A minibinder against a PD-(D/E)XK nuclease superfamily protein

The surface covered on this Actinomycetes protein, a member of the PD-(D/E)XK nuclease superfamily, was a patch of aromatic and aliphatic side chains on neighboring helices, bordered by loops and charged residues. All structures and outcomes described here came from computation, and no affinity was measured.

Target sequence: MTADPRSFVRPDGTFDLPKMISEFTEFWMEHGEFLTSRDYYHEAAPQLVLMGFLQRVVNGGGYVDREYGVGTGRTDLLIRWPHTAEDGTRRLQREALELKVWREGRADPLRAGLGQLDRYLDRLGLATGVLVIFDQRPNAEDIVERTVITTATSPAGRTVTLVRA

Starting binder, 73 residues: QKEEEKEEALIIVLAFIFKIWLKYAPEGEYKSLDEMLKEFVKWLIEQGIVSLNKKEAKKFIKRLKKEYLKLIQ

Folding the sequences together gives this model.
Amino acid sequence: MTADPRSFVRPDGTFDLPKMISEFTEFWMEHGEFLTSRDYYHEAAPQLVLMGFLQRVVNGGGYVDREYGVGTGRTDLLIRWPHTAEDGTRRLQREALELKVWREGRADPLRAGLGQLDRYLDRLGLATGVLVIFDQRPNAEDIVERTVITTATSPAGRTVTLVRA
Amino acid sequence: QKEEEKEEALIIVLAFIFKIWLKYAPEGEYKSLDEMLKEFVKWLIEQGIVSLNKKEAKKFIKRLKKEYLKLIQ
């Protein structure tokens, strides 16, 4: 693949989800504090930013489906990426994301989020997915320190990607 | 007063998302800033992020453009 930093398409035509997640976390580490500051706070800002990022990254090649309204407490996203496989067959790559916001006075949404992601993946017939937790507590660590990509094991035994931001 | 503050907060967030929208435009795409703003606002309406008729959308585009230009200075 070329060195174009804006390309998220692998040489085999598939969507590079790990690169997308990495680019999003870099953006969030640079701008997230401003976007979530008390002076400019919008309660749905984290979800809106990620949705806008995803929509732009897939434009021209794919689709982002959303199941719940922004700011409703649940946001399930599905990336649908049609591509031509090496054998000439048209295929549809699907990537699922569950978005959660950790607000003051609430427990870490990790356990609940993993359960919700399992149910979403069950409906879609997918083996894995992404859980994103935006930490919006007033006393959270600085965004640069808390933003991390790792893995978690869901209640159904899936290894899933965990993004904290 | 509270509603006005929420609307201003939303516009600022949307201006930042529009900055992302421009940063990740496909290489070689030729569209004016106004064309890109129209596409972006159309997307906002389709997603239910804002609810605007044609007249309101025209005013919203102008307001969003102003905020975006402030952001990049």

The binder laid its first helix across the patch, with I12, V13, F16, I17, I20, W21 and Y24 facing the target. The following loop, along with W43, Q47 and I49, extended the interface. Each round mutated the best design so far, called the template.

Round 1 combined F16I and I17Y, and predicted affinity was far lower. Binder F16 had rested against target F27, H31, F34 and L35, and binder I17 against target L48, V49 and G52. The variant could not be placed reliably. Removing a ring from the aromatic cluster may have left a gap, while adding one near the glycine may have caused crowding.

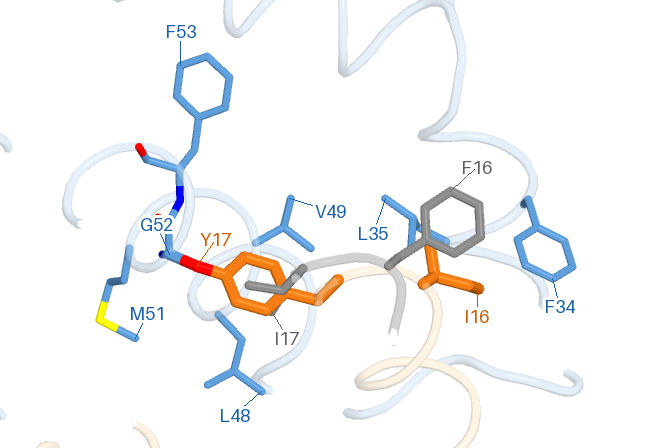
I17Y and F16I near target F34, L35, L48, V49 and G52, with old side chains gray, new ones orange and target residues blue. Throughout, dashed lines are the polar contacts of just the one model drawn; the text follows the consensus of the predictions, so the two can differ.

In round 2, I12V with Y24Q was expected to reduce affinity sharply. Binder I12 had touched target F34 and Y40, while binder Y24 had met target R6, F8 and F53 and hydrogen-bonded to E23. No dependable complex emerged. Both mutations removed nonpolar surface, and glutamine probably could not replace the ring.

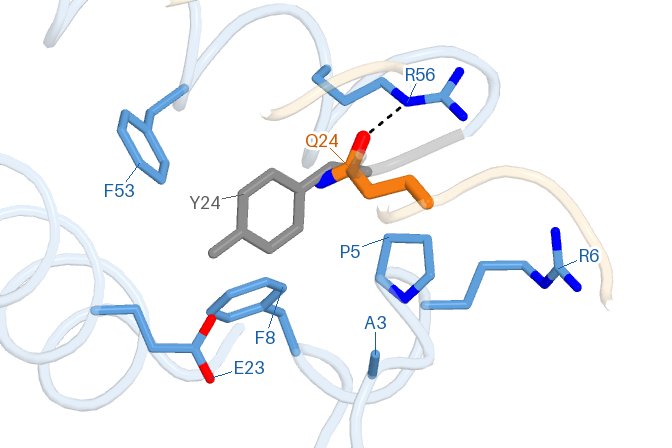
Y24Q near target R6, F8, E23 and F53.

The round 3 set, L10Q, I12L, E27R and W43S, was computed to be highly unfavorable, and the binding mode became uncertain. Binder W43 had covered target M51, G52 and Q55, a span beyond serine's reach. E27R also put a positive charge where the binder had formed a salt bridge with target R6. Either could have contributed.

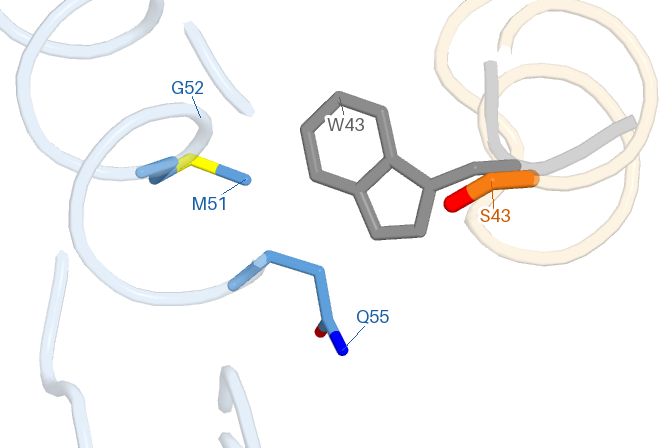
W43S, laid onto the template's pose, near target M51, G52 and Q55.

Predicted affinity was much lower with L10E, W21R and K23L in round 4. Binder L10 had leaned on target H42, and binder W21 on target Q55 and R56, whereas binder K23 was peripheral. The variant found no convincing position, perhaps partly because an arginine now stood beside target R56 in place of a broad ring.

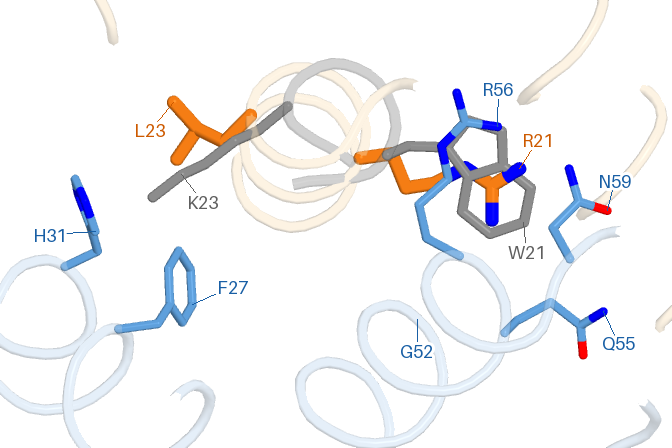
W21R and K23L near target H31, G52, Q55 and R56.

Round 5 tried I12N and K23N, which were expected to reduce affinity. Binder N12 hydrogen-bonded to the backbone of target D39 and still touched Y40, but no longer F34. Binder Y24 also lost its bond to target E23. The new polar contact apparently did not repay these losses.

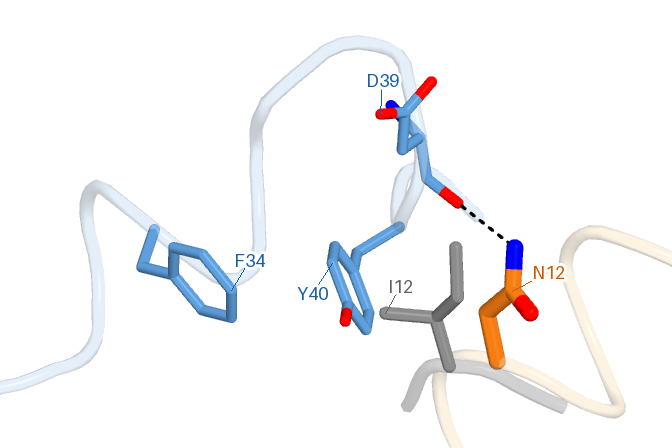
I12N near target F34, D39 and Y40.

For K6A, Y24E and A25Y in round 6, predicted affinity was far lower. Binder K6 and A25 had only grazed the target. The pose was unresolved, but glutamate at binder position 24 would have removed the ring and brought a negative charge toward target E23.

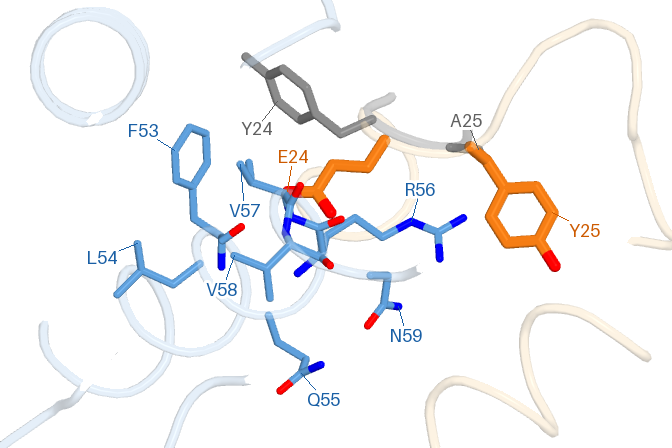
Y24E and A25Y, laid onto the template's pose, near target F53, Q55, R56 and V57.

Round 7 paired F18L with E27P and was computed to be favorable. Binder position 18 had no lasting target contact before or after. Proline gave up the salt bridge to target R6 but still lay against that residue, and it removed a negative charge near target D4. Binder W21 gained a hydrogen bond to the backbone of target G52, and binder Y30 bonded to target R56. Less repulsion or a stiffer loop may have helped. Both mutations entered the template.

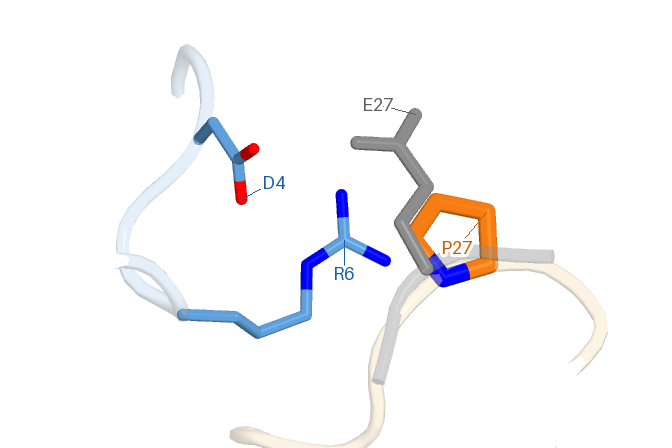
E27P near target D4 and R6.

L10Y, V13W, Y24W and W43H, in round 8, were expected to reduce affinity greatly. Binder W13 reached target Y40, H42 and the backbone of L35, but the whole binder shifted. Its W24 lacked the tyrosine's contacts with target F8 and E23, its H43 lacked those of tryptophan with G52 and Q55, and its F16 left target F27. The larger rings may have pushed the first helix out of place.

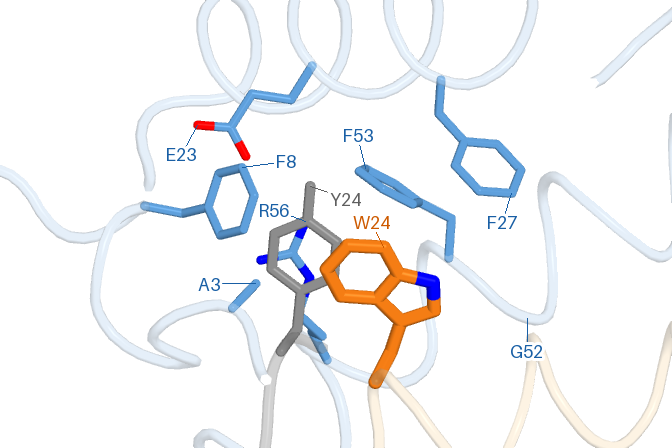
Y24W near target F8, E23, F53 and R56.

In round 9, A9K, F16H and W21F were computed to be strongly unfavorable, leaving no credible docking arrangement. Histidine offered a smaller, more polar ring to the cluster around target F27. Phenylalanine lacked the indole NH that could donate a hydrogen bond to the backbone of target G52. The effect of lysine, beside target H42, could not be separated from these.

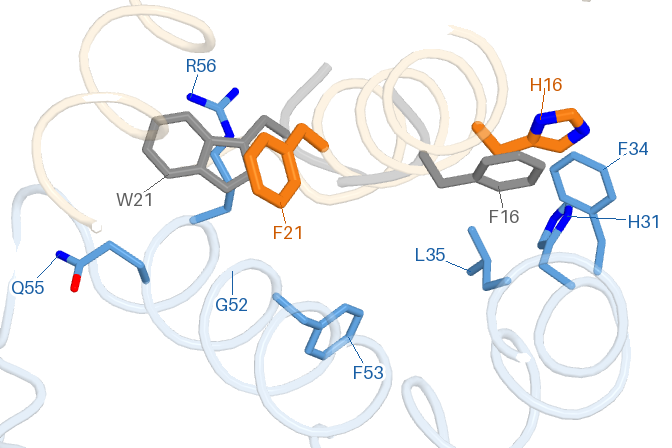
W21F and F16H near target H31, F34, L35, G52 and R56.

Round 10 brought I20V, Y24F and E39D, and predicted affinity was much lower. Binder V20 still met target F27 and F53, and binder F24 still met F8 and F53, but without a hydroxyl it could not bond to target E23. Binder I17 and W21 lost their contacts with target G52, and binder position 39 its faint one with N59. Even small trims seemed to loosen the helix.

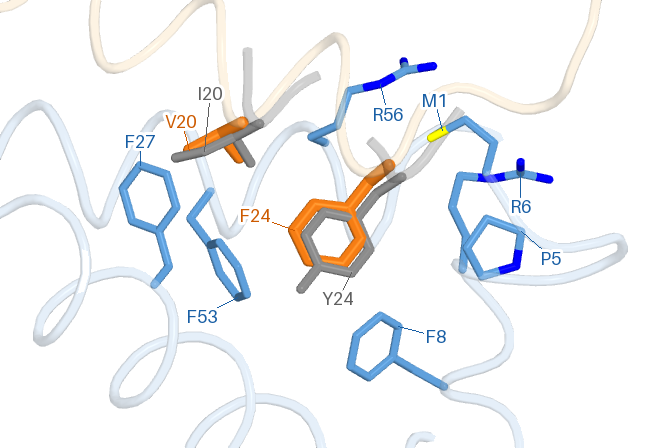
Y24F and I20V near target F8, F27, F53 and R56.

The combination F16N, K19H, W21Y and M36Y in round 11 was expected to reduce affinity severely. Binder K19 and M36 had been marginal to the interface. With no trustworthy complex to inspect, the likelier causes were the loss of the ring facing target F27 and F34 and of the indole beside target G52.

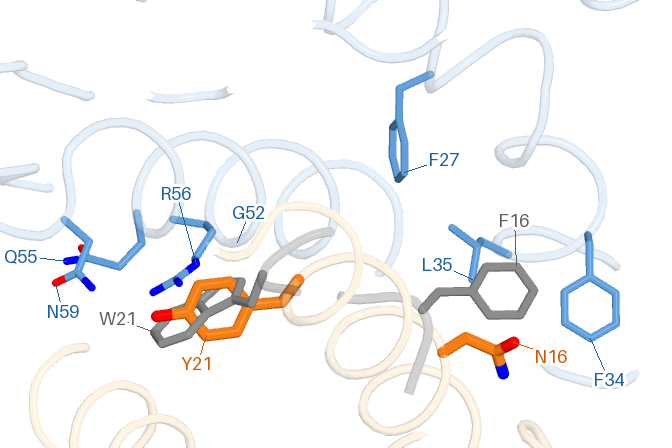
F16N and W21Y near target F27, F34, L35, G52 and R56.

With F16Y and P26L in round 12, predicted affinity was higher. Tyrosine kept the phenylalanine's contacts with target F27, H31, F34 and L35, consistent with that site suiting a six-membered aromatic ring. Leucine only brushed target D4 and R6. The contacts did not explain the gain, and both mutations were carried forward.

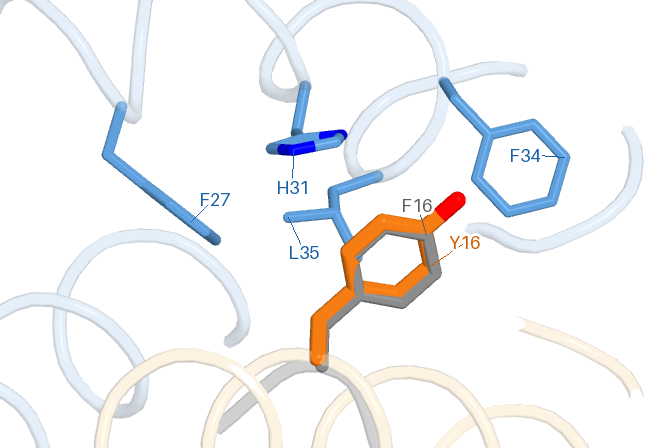
F16Y among target F27, H31, F34 and L35.

K19I and Y24V, in round 13, were computed to be very unfavorable. Binder I19 lost the lysine's light touch on target H31. Valine met target R56 and V57 but left R6, F8, E23 and F53, and binder I17 and W21 again parted from target G52. A new hydrogen bond from binder Y16 to target H31 apparently could not compensate.

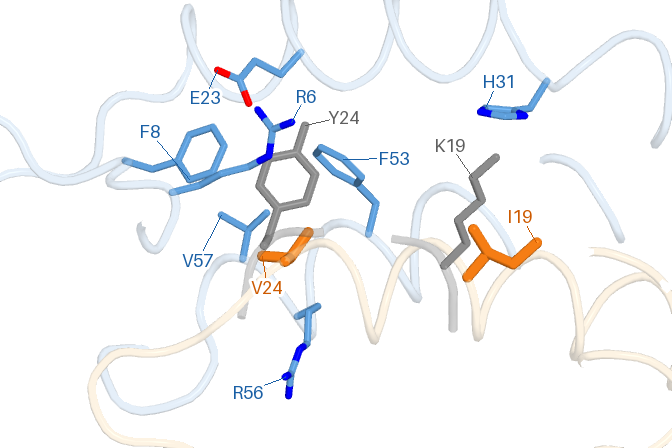
Y24V and K19I near target F8, E23, H31, F53, R56 and V57.

Round 14 introduced K6R, A9K, L37G and L64I, together expected to enhance affinity. Binder R6 kept the salt bridge to target E43 and added side-chain packing there. Binder K9 stretched along target Y40, Y41 and H42, where alanine had reached only H42. The other two positions lay away from the interface. Wider coverage of this target loop was a plausible cause, and all four mutations joined the template.

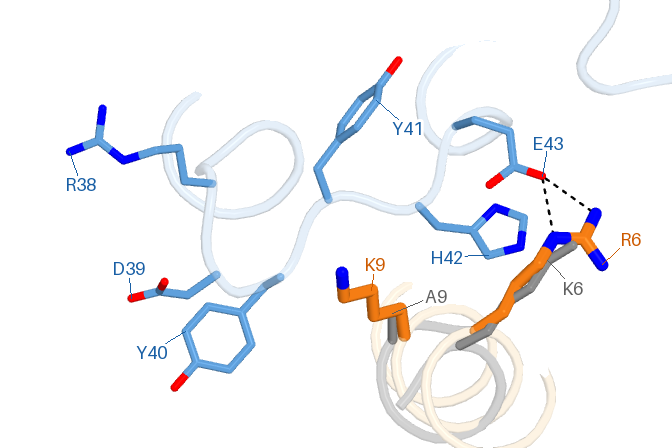
A9K and K6R near target Y40, Y41, H42 and E43.

Predicted affinity was lower for Q47K and I49L in round 15. Binder K47 kept the backbone hydrogen bond to target R66 and added a bond to the backbone of V64, while binder L49 touched target M51 as well as L48. These contacts did not account for the decline, although a lysine near target R66 might have been repelled.

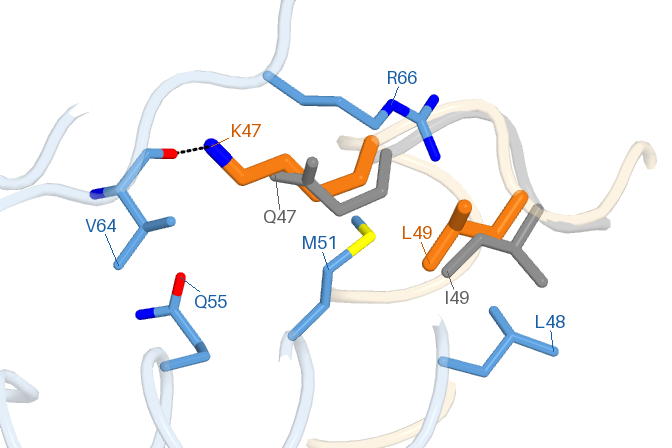
Q47K and I49L near target L48, M51, V64 and R66.

Round 16, with K9S and L10Y, was computed to be unfavorable. Serine touched target Y40 but fell short of Y41 and H42, and tyrosine merely kept the leucine's contact with H42. Binder R6 also lost its salt bridge to target E43, suggesting a weaker hold on this loop.

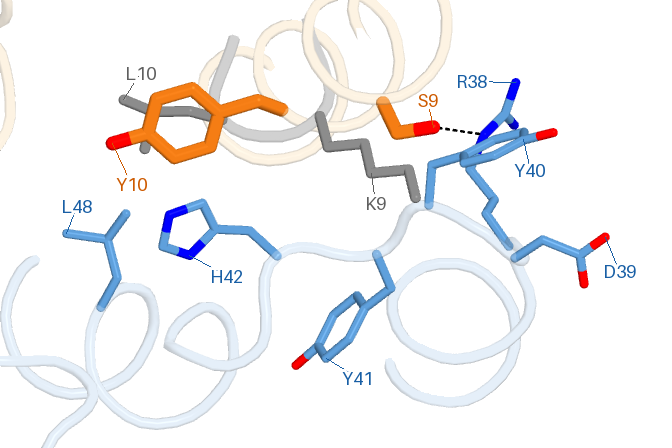
K9S and L10Y near target Y40, Y41 and H42.

In round 17, M36E, E39L and F40L were expected to enhance affinity. Binder E36 formed a salt bridge with target R56, where methionine had made no sustained contact. Neither leucine engaged the target, but binder L26 settled against target R6 and S7. The new charge pair was the most direct explanation, though it was not tested alone. All three mutations were kept.

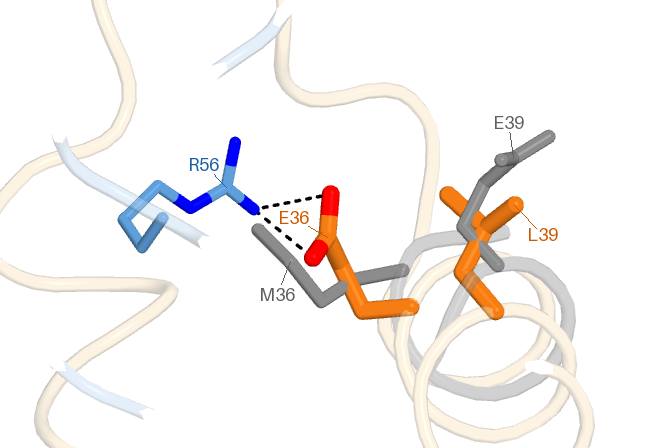
M36E and E39L near target R56.

Round 18 made K9L and P27S, and predicted affinity was far lower. Binder K9 had spanned target Y40, Y41 and H42, and binder P27 had rested on target R6. The variant's position was uncertain. A shorter, branched residue at one end of the first helix and a looser loop at the other may both have mattered.

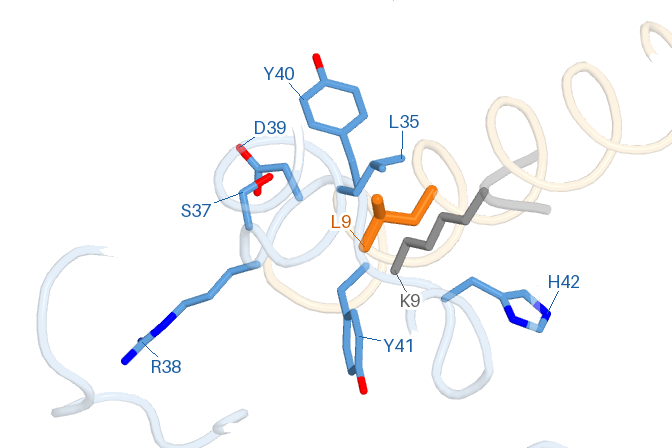
K9L, laid onto the template's pose, near target Y40, Y41 and H42.

The best design was the round 17 template, with a confidently modelled interface and a predicted affinity far higher than at the start. It carried K6R, A9K, F16Y, F18L, P26L, E27P, M36E, L37G, E39L, F40L and L64I.

Its sequence: QKEEEREEKLIIVLAYILKIWLKYALPGEYKSLDEEGKLLVKWLIEQGIVSLNKKEAKKFIKRIKKEYLKLIQ

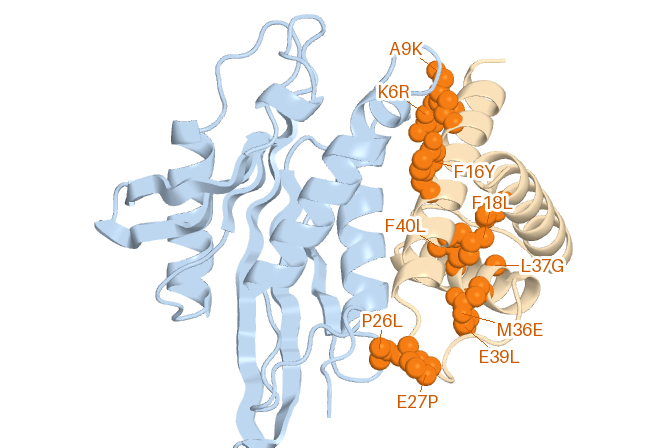
The final complex, with the target pale blue, the binder pale orange and side chains that differ from the start as orange spheres.

The predictions favored a closely fitted hydrophobic first helix, although mutations always came in groups and each preference is therefore an inference. Binder position 16 suited tyrosine or phenylalanine against target F27, H31, F34 and L35. Aliphatic residues at binder positions 12, 13, 17 and 20 covered target Y40, A45, L48, V49 and F53. Binder W21 and W43 lay over the region of target G52 and Q55, and binder Y24 supplied both a ring for target F8 and F53 and a hydroxyl for E23. Every variant that replaced W21, Y24 or W43 had much lower predicted affinity.

At the rim, the predictions favored long basic residues at binder positions 6 and 9 for target Y40 through E43, proline at binder position 27 beside target R6, and glutamate at binder position 36 for target R56. They disfavored shrinking the core side chains or making them strongly polar, putting large rings at binder positions 13 and 17, and placing positive charge beside the target's arginines.